Designing a minibinder for a Streptomyces I36 peptidase inhibitor

This site on the family I36 peptidase inhibitor from Streptomyces posed a problem of mixed chemistry. Its strands carried hydrophobic side chains amid serines, charged groups and exposed backbone, so a binder had to cover greasy surface without leaving polar atoms stranded. All structures and changes in binding described here were predicted by computation, and none was measured.

Target sequence: MNLRRKSAVTLSTLALAFAGIATTATPAAAIGGCPSGKLCLYEGTNFTSLTFTSASTKLCFDLASFGNGFQNGVRSYVNNLPVKAEVFHRINSSTIVLDGTISPGGSSSNTGSTTFGASGVVCTGGAR

Starting 64-residue minibinder: QMSADNIFGLKGKSPKEQIKLLLAYRKDAKKWGTSPEEFKDAVIEHYPKLYKKHKKEIEEIINQ

Here is the predicted structure of the unmutated complex.
């Protein structure tokens, strides 16, 4: 009798060592209300205040143009895109700094930071 | 670090300025390897009214 492995596809880092089955995502629409095939960035923790969504797999977006501008950062996220999303905070009008990379299938209910992505930029698929 | 000047964000600009910025943004997206179809889909997703009003001009930008 085989016990089902429950987490093989949720590891976003080095899960690449697995076969292509590692790309089988959890039901995307259940986490944070984030639609399948989209990146979702929230201005609140615990998937509250959904502020940015995009299906784009290779573009950058000015987070200051959405909602309240992510002034206190990206506080939770769900990446239902098949590509990574790189998140930057803004230090002045022309300069942004990389904070981190959200792997495909990755999610966080609390980034633990008011500067992560603050007034910043998100780039999908290595755009930049 | 990355310049923020040509990042997809058209809020608060006139349609004429938005088209000019889309041209600049398309040039950067080409350097990143973004397909014409992906760029078009992003304009439709994020600026559907602009796309409807200026479809010919935006499609010319996309296919440059």

Each round modified the running best, initially this starting design.

1. Substitutions p.Ala29Phe and p.His46Asn changed two binder helices. Ala29 had grazed target Leu59, while His46 had hydrogen-bonded to target Ser54 and rested against Phe61. The variant was predicted to bind far more weakly and was dropped. No reliable pose emerged, so crowding at position 29 and lost ring packing at 46 remained only possibilities.

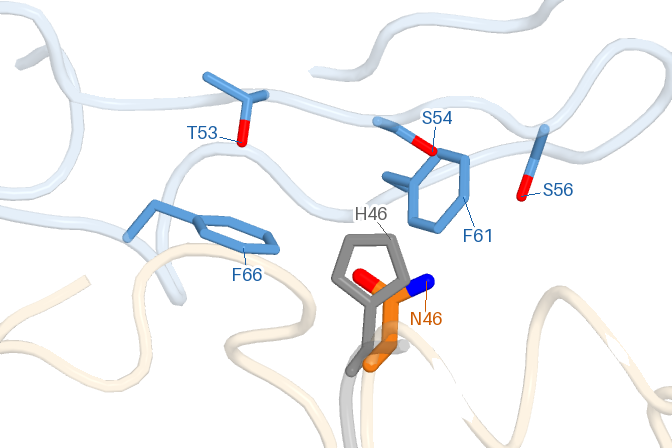
Binder p.His46Asn near target Ser54 and Phe61, with the old side chain gray, the new one orange and target residues blue. The close-ups each come from a single predicted structure, whose polar contacts are dashed; some don't hold up in repeat predictions, and the text doesn't count them.

2. Next came p.Ile7Glu and p.Glu45Gly. Binder loop residue Ile7 had nestled against target Cys60, Phe61, Asp62 and Val121; helical Glu45 had formed a salt bridge with target Lys38. The pair was computed to be strongly unfavorable and was discarded without a dependable pose. Placing a carboxylate near Asp62, removing the salt bridge, or both could have been responsible.

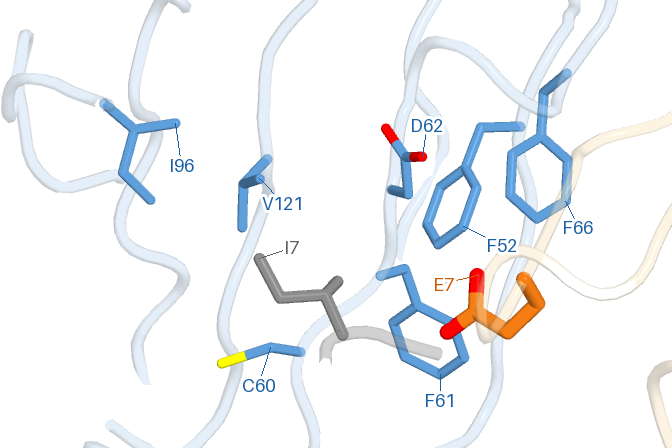
Binder p.Ile7Glu near target Phe61, Asp62 and Val121.

3. This round combined p.Ala4Ser and p.Phe8Tyr. Ala4, in the binder's first helix, had brushed target Arg90 and Ser93; loop residue Phe8 had paired its backbone with target Cys60 and Asp62 and leaned on Phe61. Expected to enhance affinity, both were carried forward. Ser4 hydrogen-bonded to target Arg90 and the backbone of Ser93 and Ser94, whereas Tyr8 kept only glancing contacts. The serine hydroxyl plausibly helped, although neither substitution was isolated.

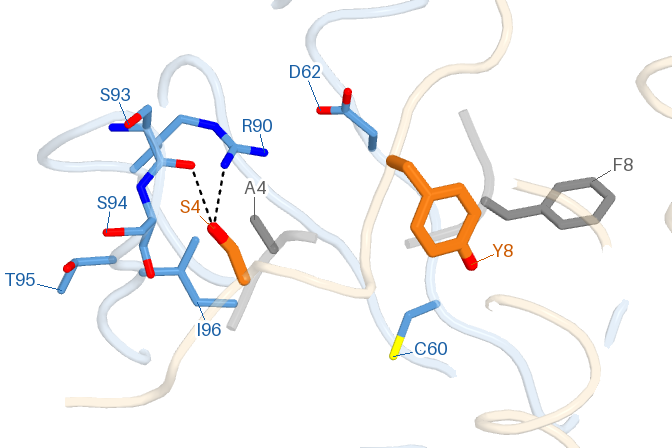
Binder p.Ala4Ser and p.Phe8Tyr with target Asp62, Arg90 and Ser94.

4. The reversion p.Ser4Ala accompanied p.Trp32Met. Ser4 had made the bonds just described; Trp32, in the binder's second helix, had lain against target Leu59, Cys60, Ala127 and Arg128. Predicted affinity fell sharply, and the running best stood. No pose was trustworthy, but losing the hydroxyl, the broad indole ring, or both seemed costly.

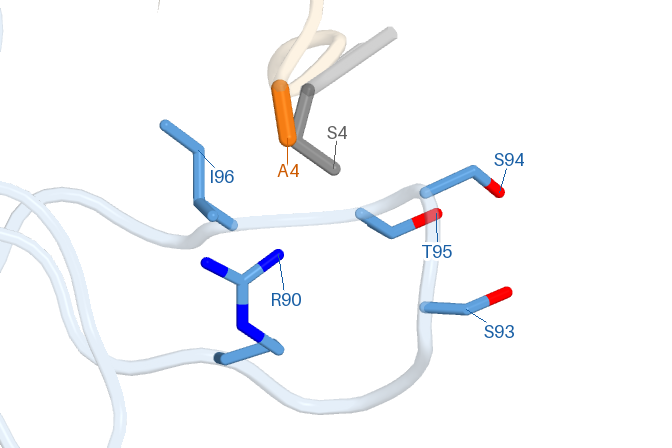
Binder p.Ser4Ala near target Arg90, Ser93 and Ser94.

5. Alone, p.Trp32Tyr replaced that indole, which had also hydrogen-bonded to the backbone of target Arg128. It was expected to reduce affinity greatly and was rejected. Binder Tyr32 still met Ala127 and Arg128 but lost that bond and the packing against Leu59 and Cys60. The pose shifted, and binder Ser4 lost its bond to target Arg90. One ring apparently could not span this surface.

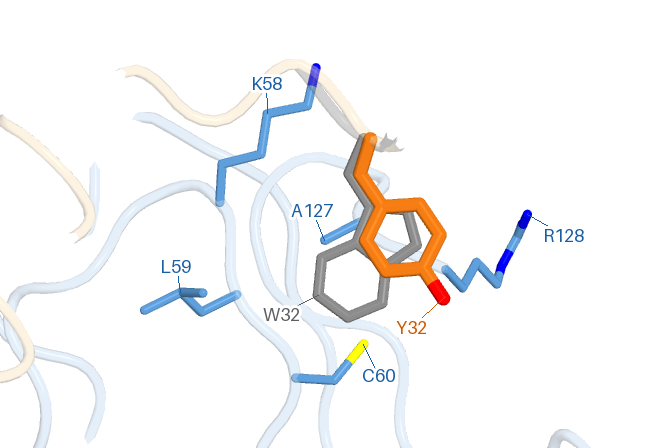
Binder p.Trp32Tyr among target Leu59, Cys60, Ala127 and Arg128.

6. Substitutions p.Tyr25Phe and p.Glu38Asp altered the binder's second and third helices. Tyr25 had hydrogen-bonded to the target backbone at Cys60, and Glu38 at Thr57 and Lys58. Computed to be highly unfavorable, the variant was set aside and could not be placed reliably. Deleting a hydroxyl or shortening a side chain may have broken those bonds.

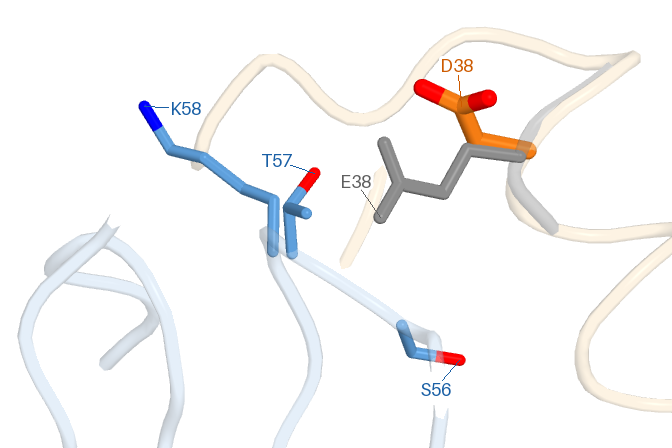
Binder p.Glu38Asp beside target Ser56, Thr57 and Lys58.

7. Here p.Ser4Asn joined p.His46Tyr. Binder Ser4 had engaged target Arg90, Ser93 and Ser94, and His46 target Ser54 and Phe61. The design was predicted to bind more weakly and was not kept. Asn4 found no stable partner, while Tyr46 left Ser54, bonded to the backbone of target Thr53 and contacted Phe52, Phe61 and Phe66. The added aromatic packing perhaps failed to offset the lost polar contacts.

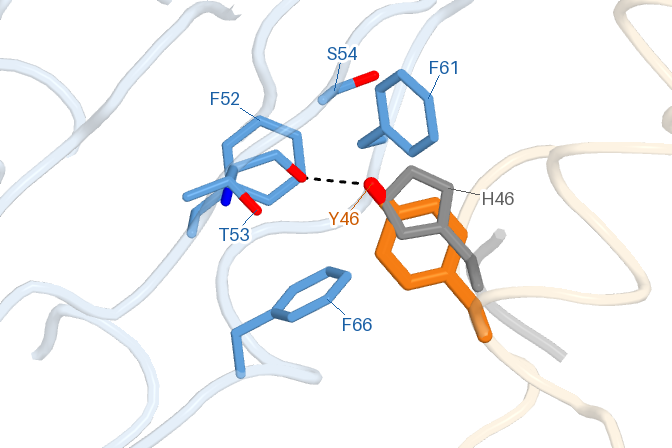
Binder p.His46Tyr with target Phe52, Thr53, Phe61 and Phe66.

8. Substitution p.Trp32Tyr returned with p.His46Phe, changing the binder's indole at target Leu59 and Cys60 and its imidazole at Ser54 and Phe61. The combination was expected to reduce affinity severely and was abandoned. It gave no credible pose, and because Tyr32 alone had been damaging, the effect of Phe46 remained unknown.

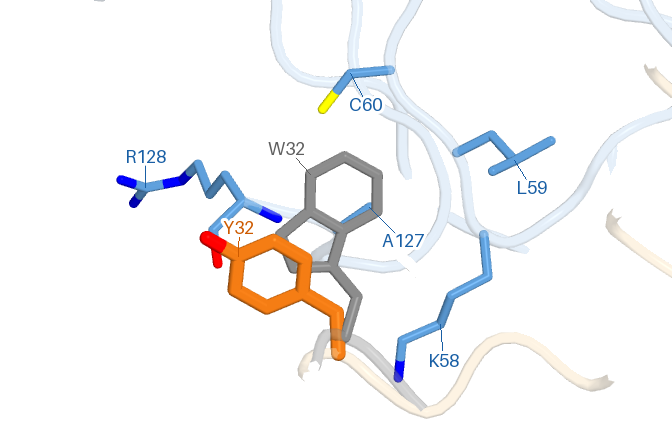
Binder p.Trp32Tyr near target Lys58, Leu59 and Arg128.

9. In a binder loop, p.Thr34Met replaced a threonine that had hydrogen-bonded to the backbone of target Lys58 and touched Leu59. Much weaker binding was predicted, leaving the running best unchanged. The pose was uncertain, but methionine is longer and lacks a hydroxyl, so it probably suited this close polar contact poorly.

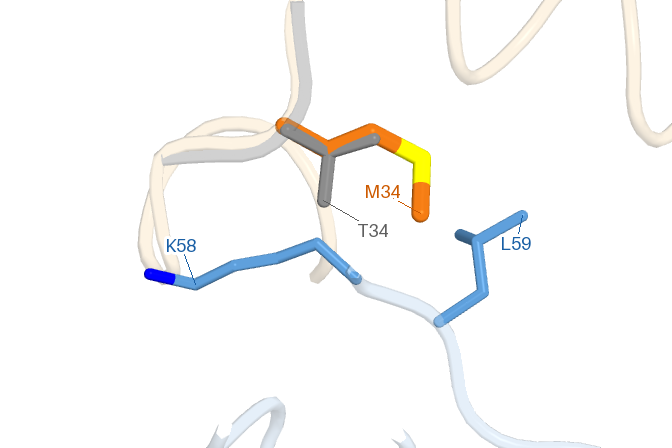
Binder p.Thr34Met beside target Lys58 and Leu59.

10. In the first helix, p.Ser3Val changed a binder residue that had only skimmed target Ser94. It was computed to be very unfavorable and was dropped. Val3 made no lasting contact, and binder Gln1 and Met2 lost interactions with target Thr95, Phe88 and Ile96. Branched valine may have disturbed the start of the helix, an indirect effect.

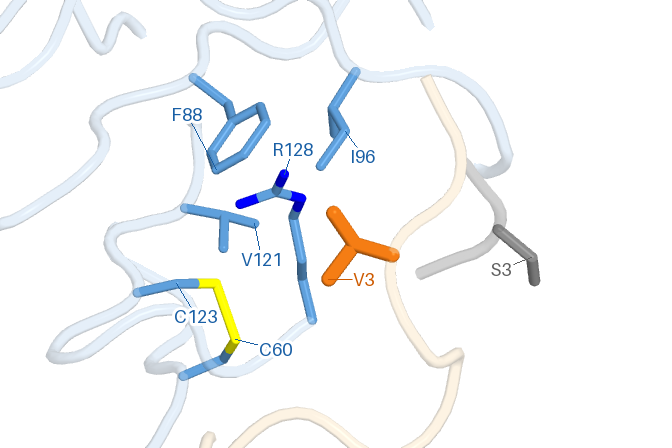
Binder p.Ser3Val with target Phe88, Ile96 and Val121.

11. Two tyrosines entered through p.Ser4Tyr and p.Thr34Tyr. Binder Ser4 had hydrogen-bonded to target Arg90, and Thr34 to the backbone of target Lys58. This variant was predicted to bind far more weakly and was discarded. No clear pose resulted; bulky rings perhaps could not fit where short side chains had.

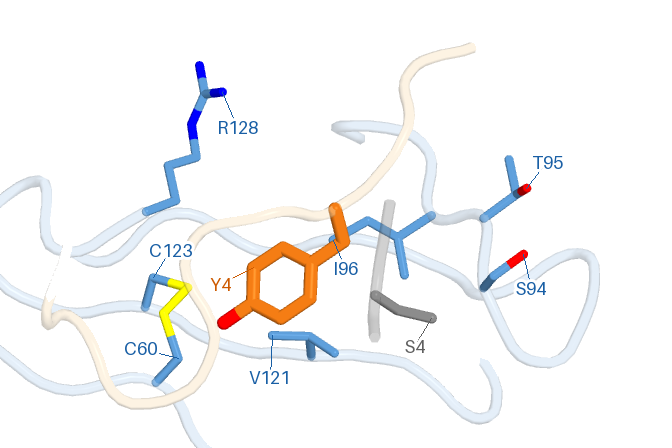
Binder p.Ser4Tyr with target Ser94, Thr95 and Ile96.

12. Adjacent binder loop residues changed with p.Ile7Gly and p.Tyr8Ile. Ile7 had rested on target Cys60, Asp62 and Val121, while Tyr8 had scarcely reached the target. Predicted to bind more tightly, this became the running best. Gly7 made little contact, but Ile8 covered target Leu59 and Phe61 and restored backbone pairing with Cys60 and Asp62. Binder Leu10 and Lys11 gained backbone bonds to target Ser65, and His46 exchanged its Ser54 hydrogen bond for contact with target Phe52. Together, flexible glycine and strand-favoring isoleucine probably let the loop settle along the target strand.

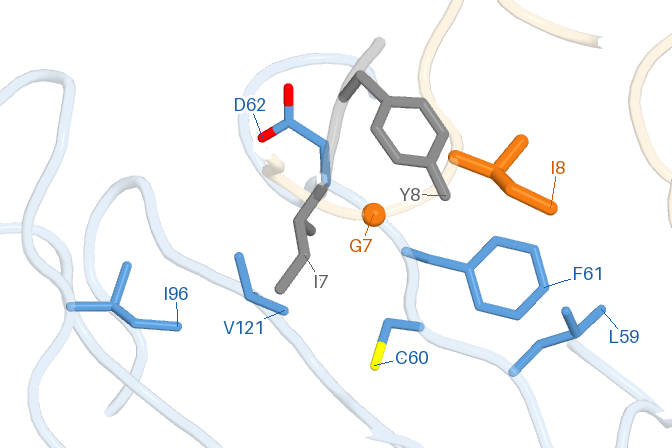
Binder p.Ile7Gly and p.Tyr8Ile along target Leu59, Cys60, Phe61 and Asp62.

13. The binder's third helix received p.Glu45Leu and p.His46Leu. Glu45 had paired with target Lys38, and His46 had contacted target Phe52, Ser54 and Phe61. The leucines were expected to reduce affinity markedly and were rejected. With no reliable pose, loss of the charge or the flat ring remained a tentative explanation.

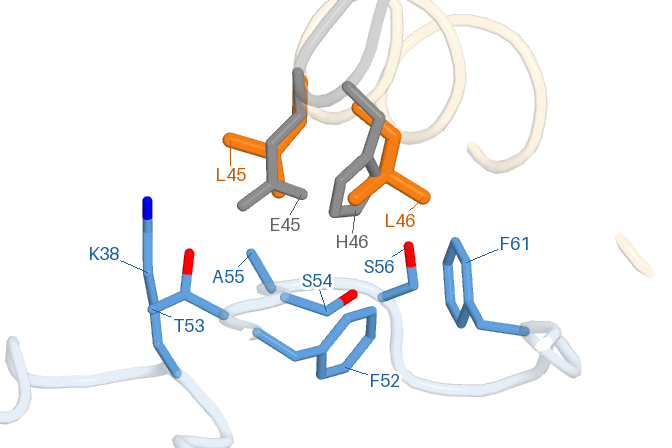
Binder p.Glu45Leu and p.His46Leu near target Lys38, Ser54 and Phe61.

14. This round paired p.Asn6Trp with p.Gly7Val. In the binder's first helix, Asn6 had hydrogen-bonded to target Arg90 and, backbone to backbone, Asp62; Gly7 had grazed the strand. The pair was computed to be strongly unfavorable and was not retained. Trp6 lay against target Cys60, Cys123 and Arg128, and Val7 against Asp62 and Val121, but both backbone bonds to target Ser65 vanished. The added bulk likely displaced the loop.

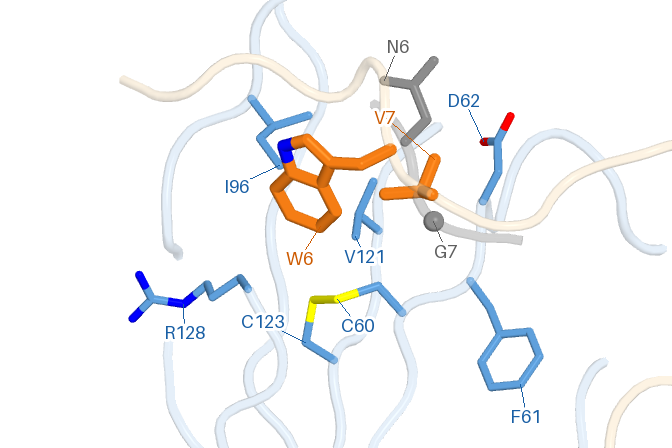
Binder p.Asn6Trp and p.Gly7Val with target Asp62, Val121 and Arg128.

15. Substitution p.Met2Leu changed a first-helix binder residue that by then touched only target Arg128. It was expected to enhance affinity and joined the running best. Leu2 had no persistent target partner, so the contacts did not explain the gain.

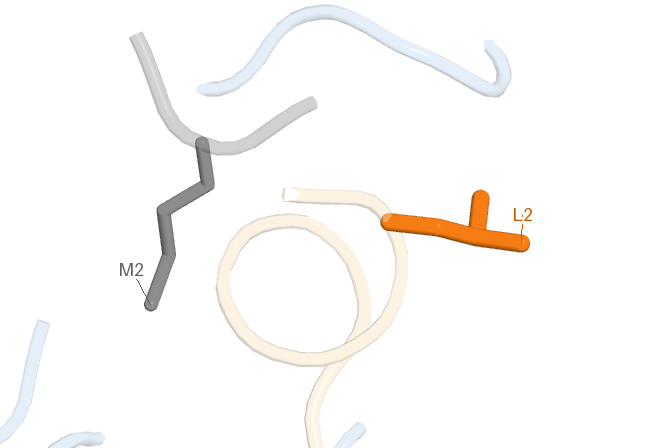
Binder p.Met2Leu, with no target residue near enough to draw.

16. Substitutions p.Asn6Tyr and p.Ile62Val came together. Binder Asn6 had bonded to target Asp62 and Arg90; Ile62, in the fourth helix, had no regular target contact. The pair was computed to be roughly neutral, and the running best stayed. Tyr6 bonded to the backbone of target Ser94 and met Ile96 and Val121, while Val62 remained unengaged. One set of contacts seemingly compensated for another.

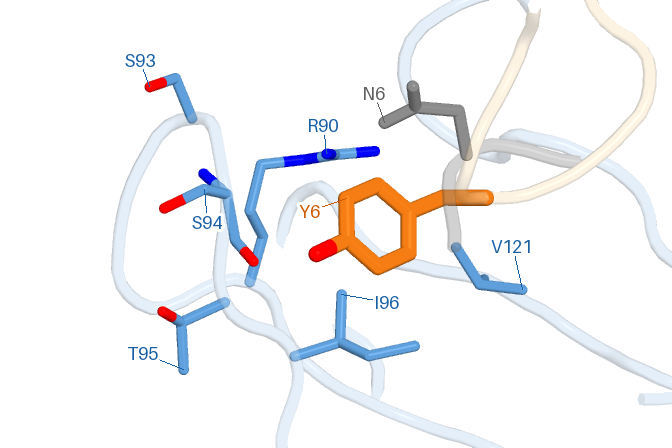
Binder p.Asn6Tyr near target Arg90, Ser94, Ile96 and Val121.

The overall best design, from round 15, carried p.Met2Leu, p.Ala4Ser, p.Ile7Gly and p.Phe8Ile. It had a confidently modelled interface and was predicted to bind far more tightly than the start.

Its sequence: QLSSDNGIGLKGKSPKEQIKLLLAYRKDAKKWGTSPEEFKDAVIEHYPKLYKKHKKEIEEIINQ

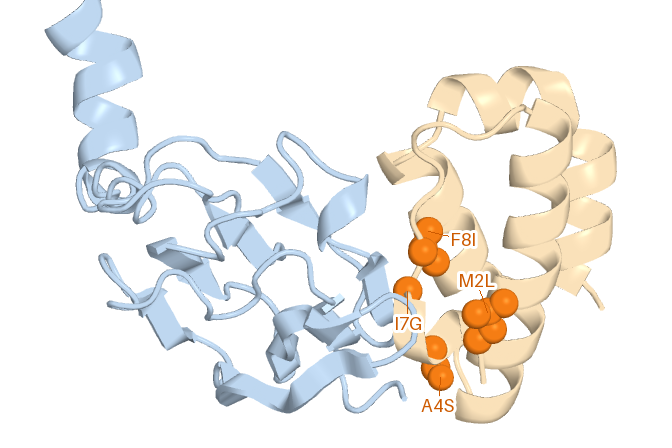
The whole final complex, with the target pale blue, the binder pale orange and side chains differing from the start as orange spheres.

The predictions favored a binder that combined backbone pairing at target Cys60 and Asp62 with hydrophobic cover for Leu59 and Phe61. Binder Ile8 supplied both, next to a minimal Gly7, while Leu10 and Lys11 bonded to target Ser65. Single substitutions supported a broad indole at binder position 32 and a short hydroxyl-bearing side chain at 34. Paired substitutions suggested, less firmly, keeping Glu38 for target Thr57, Glu45 for target Lys38, and His46 for target Phe52, Ser54 and Phe61.

Binder position 6 accepted asparagine or tyrosine, and Leu2 and Ser4 were retained without being among the final interface contacts. The predictions disfavored valine at position 3, tyrosine at 32, methionine at 34, and combinations that enlarged position 4, put charge or renewed bulk at 7, or removed the salt bridge.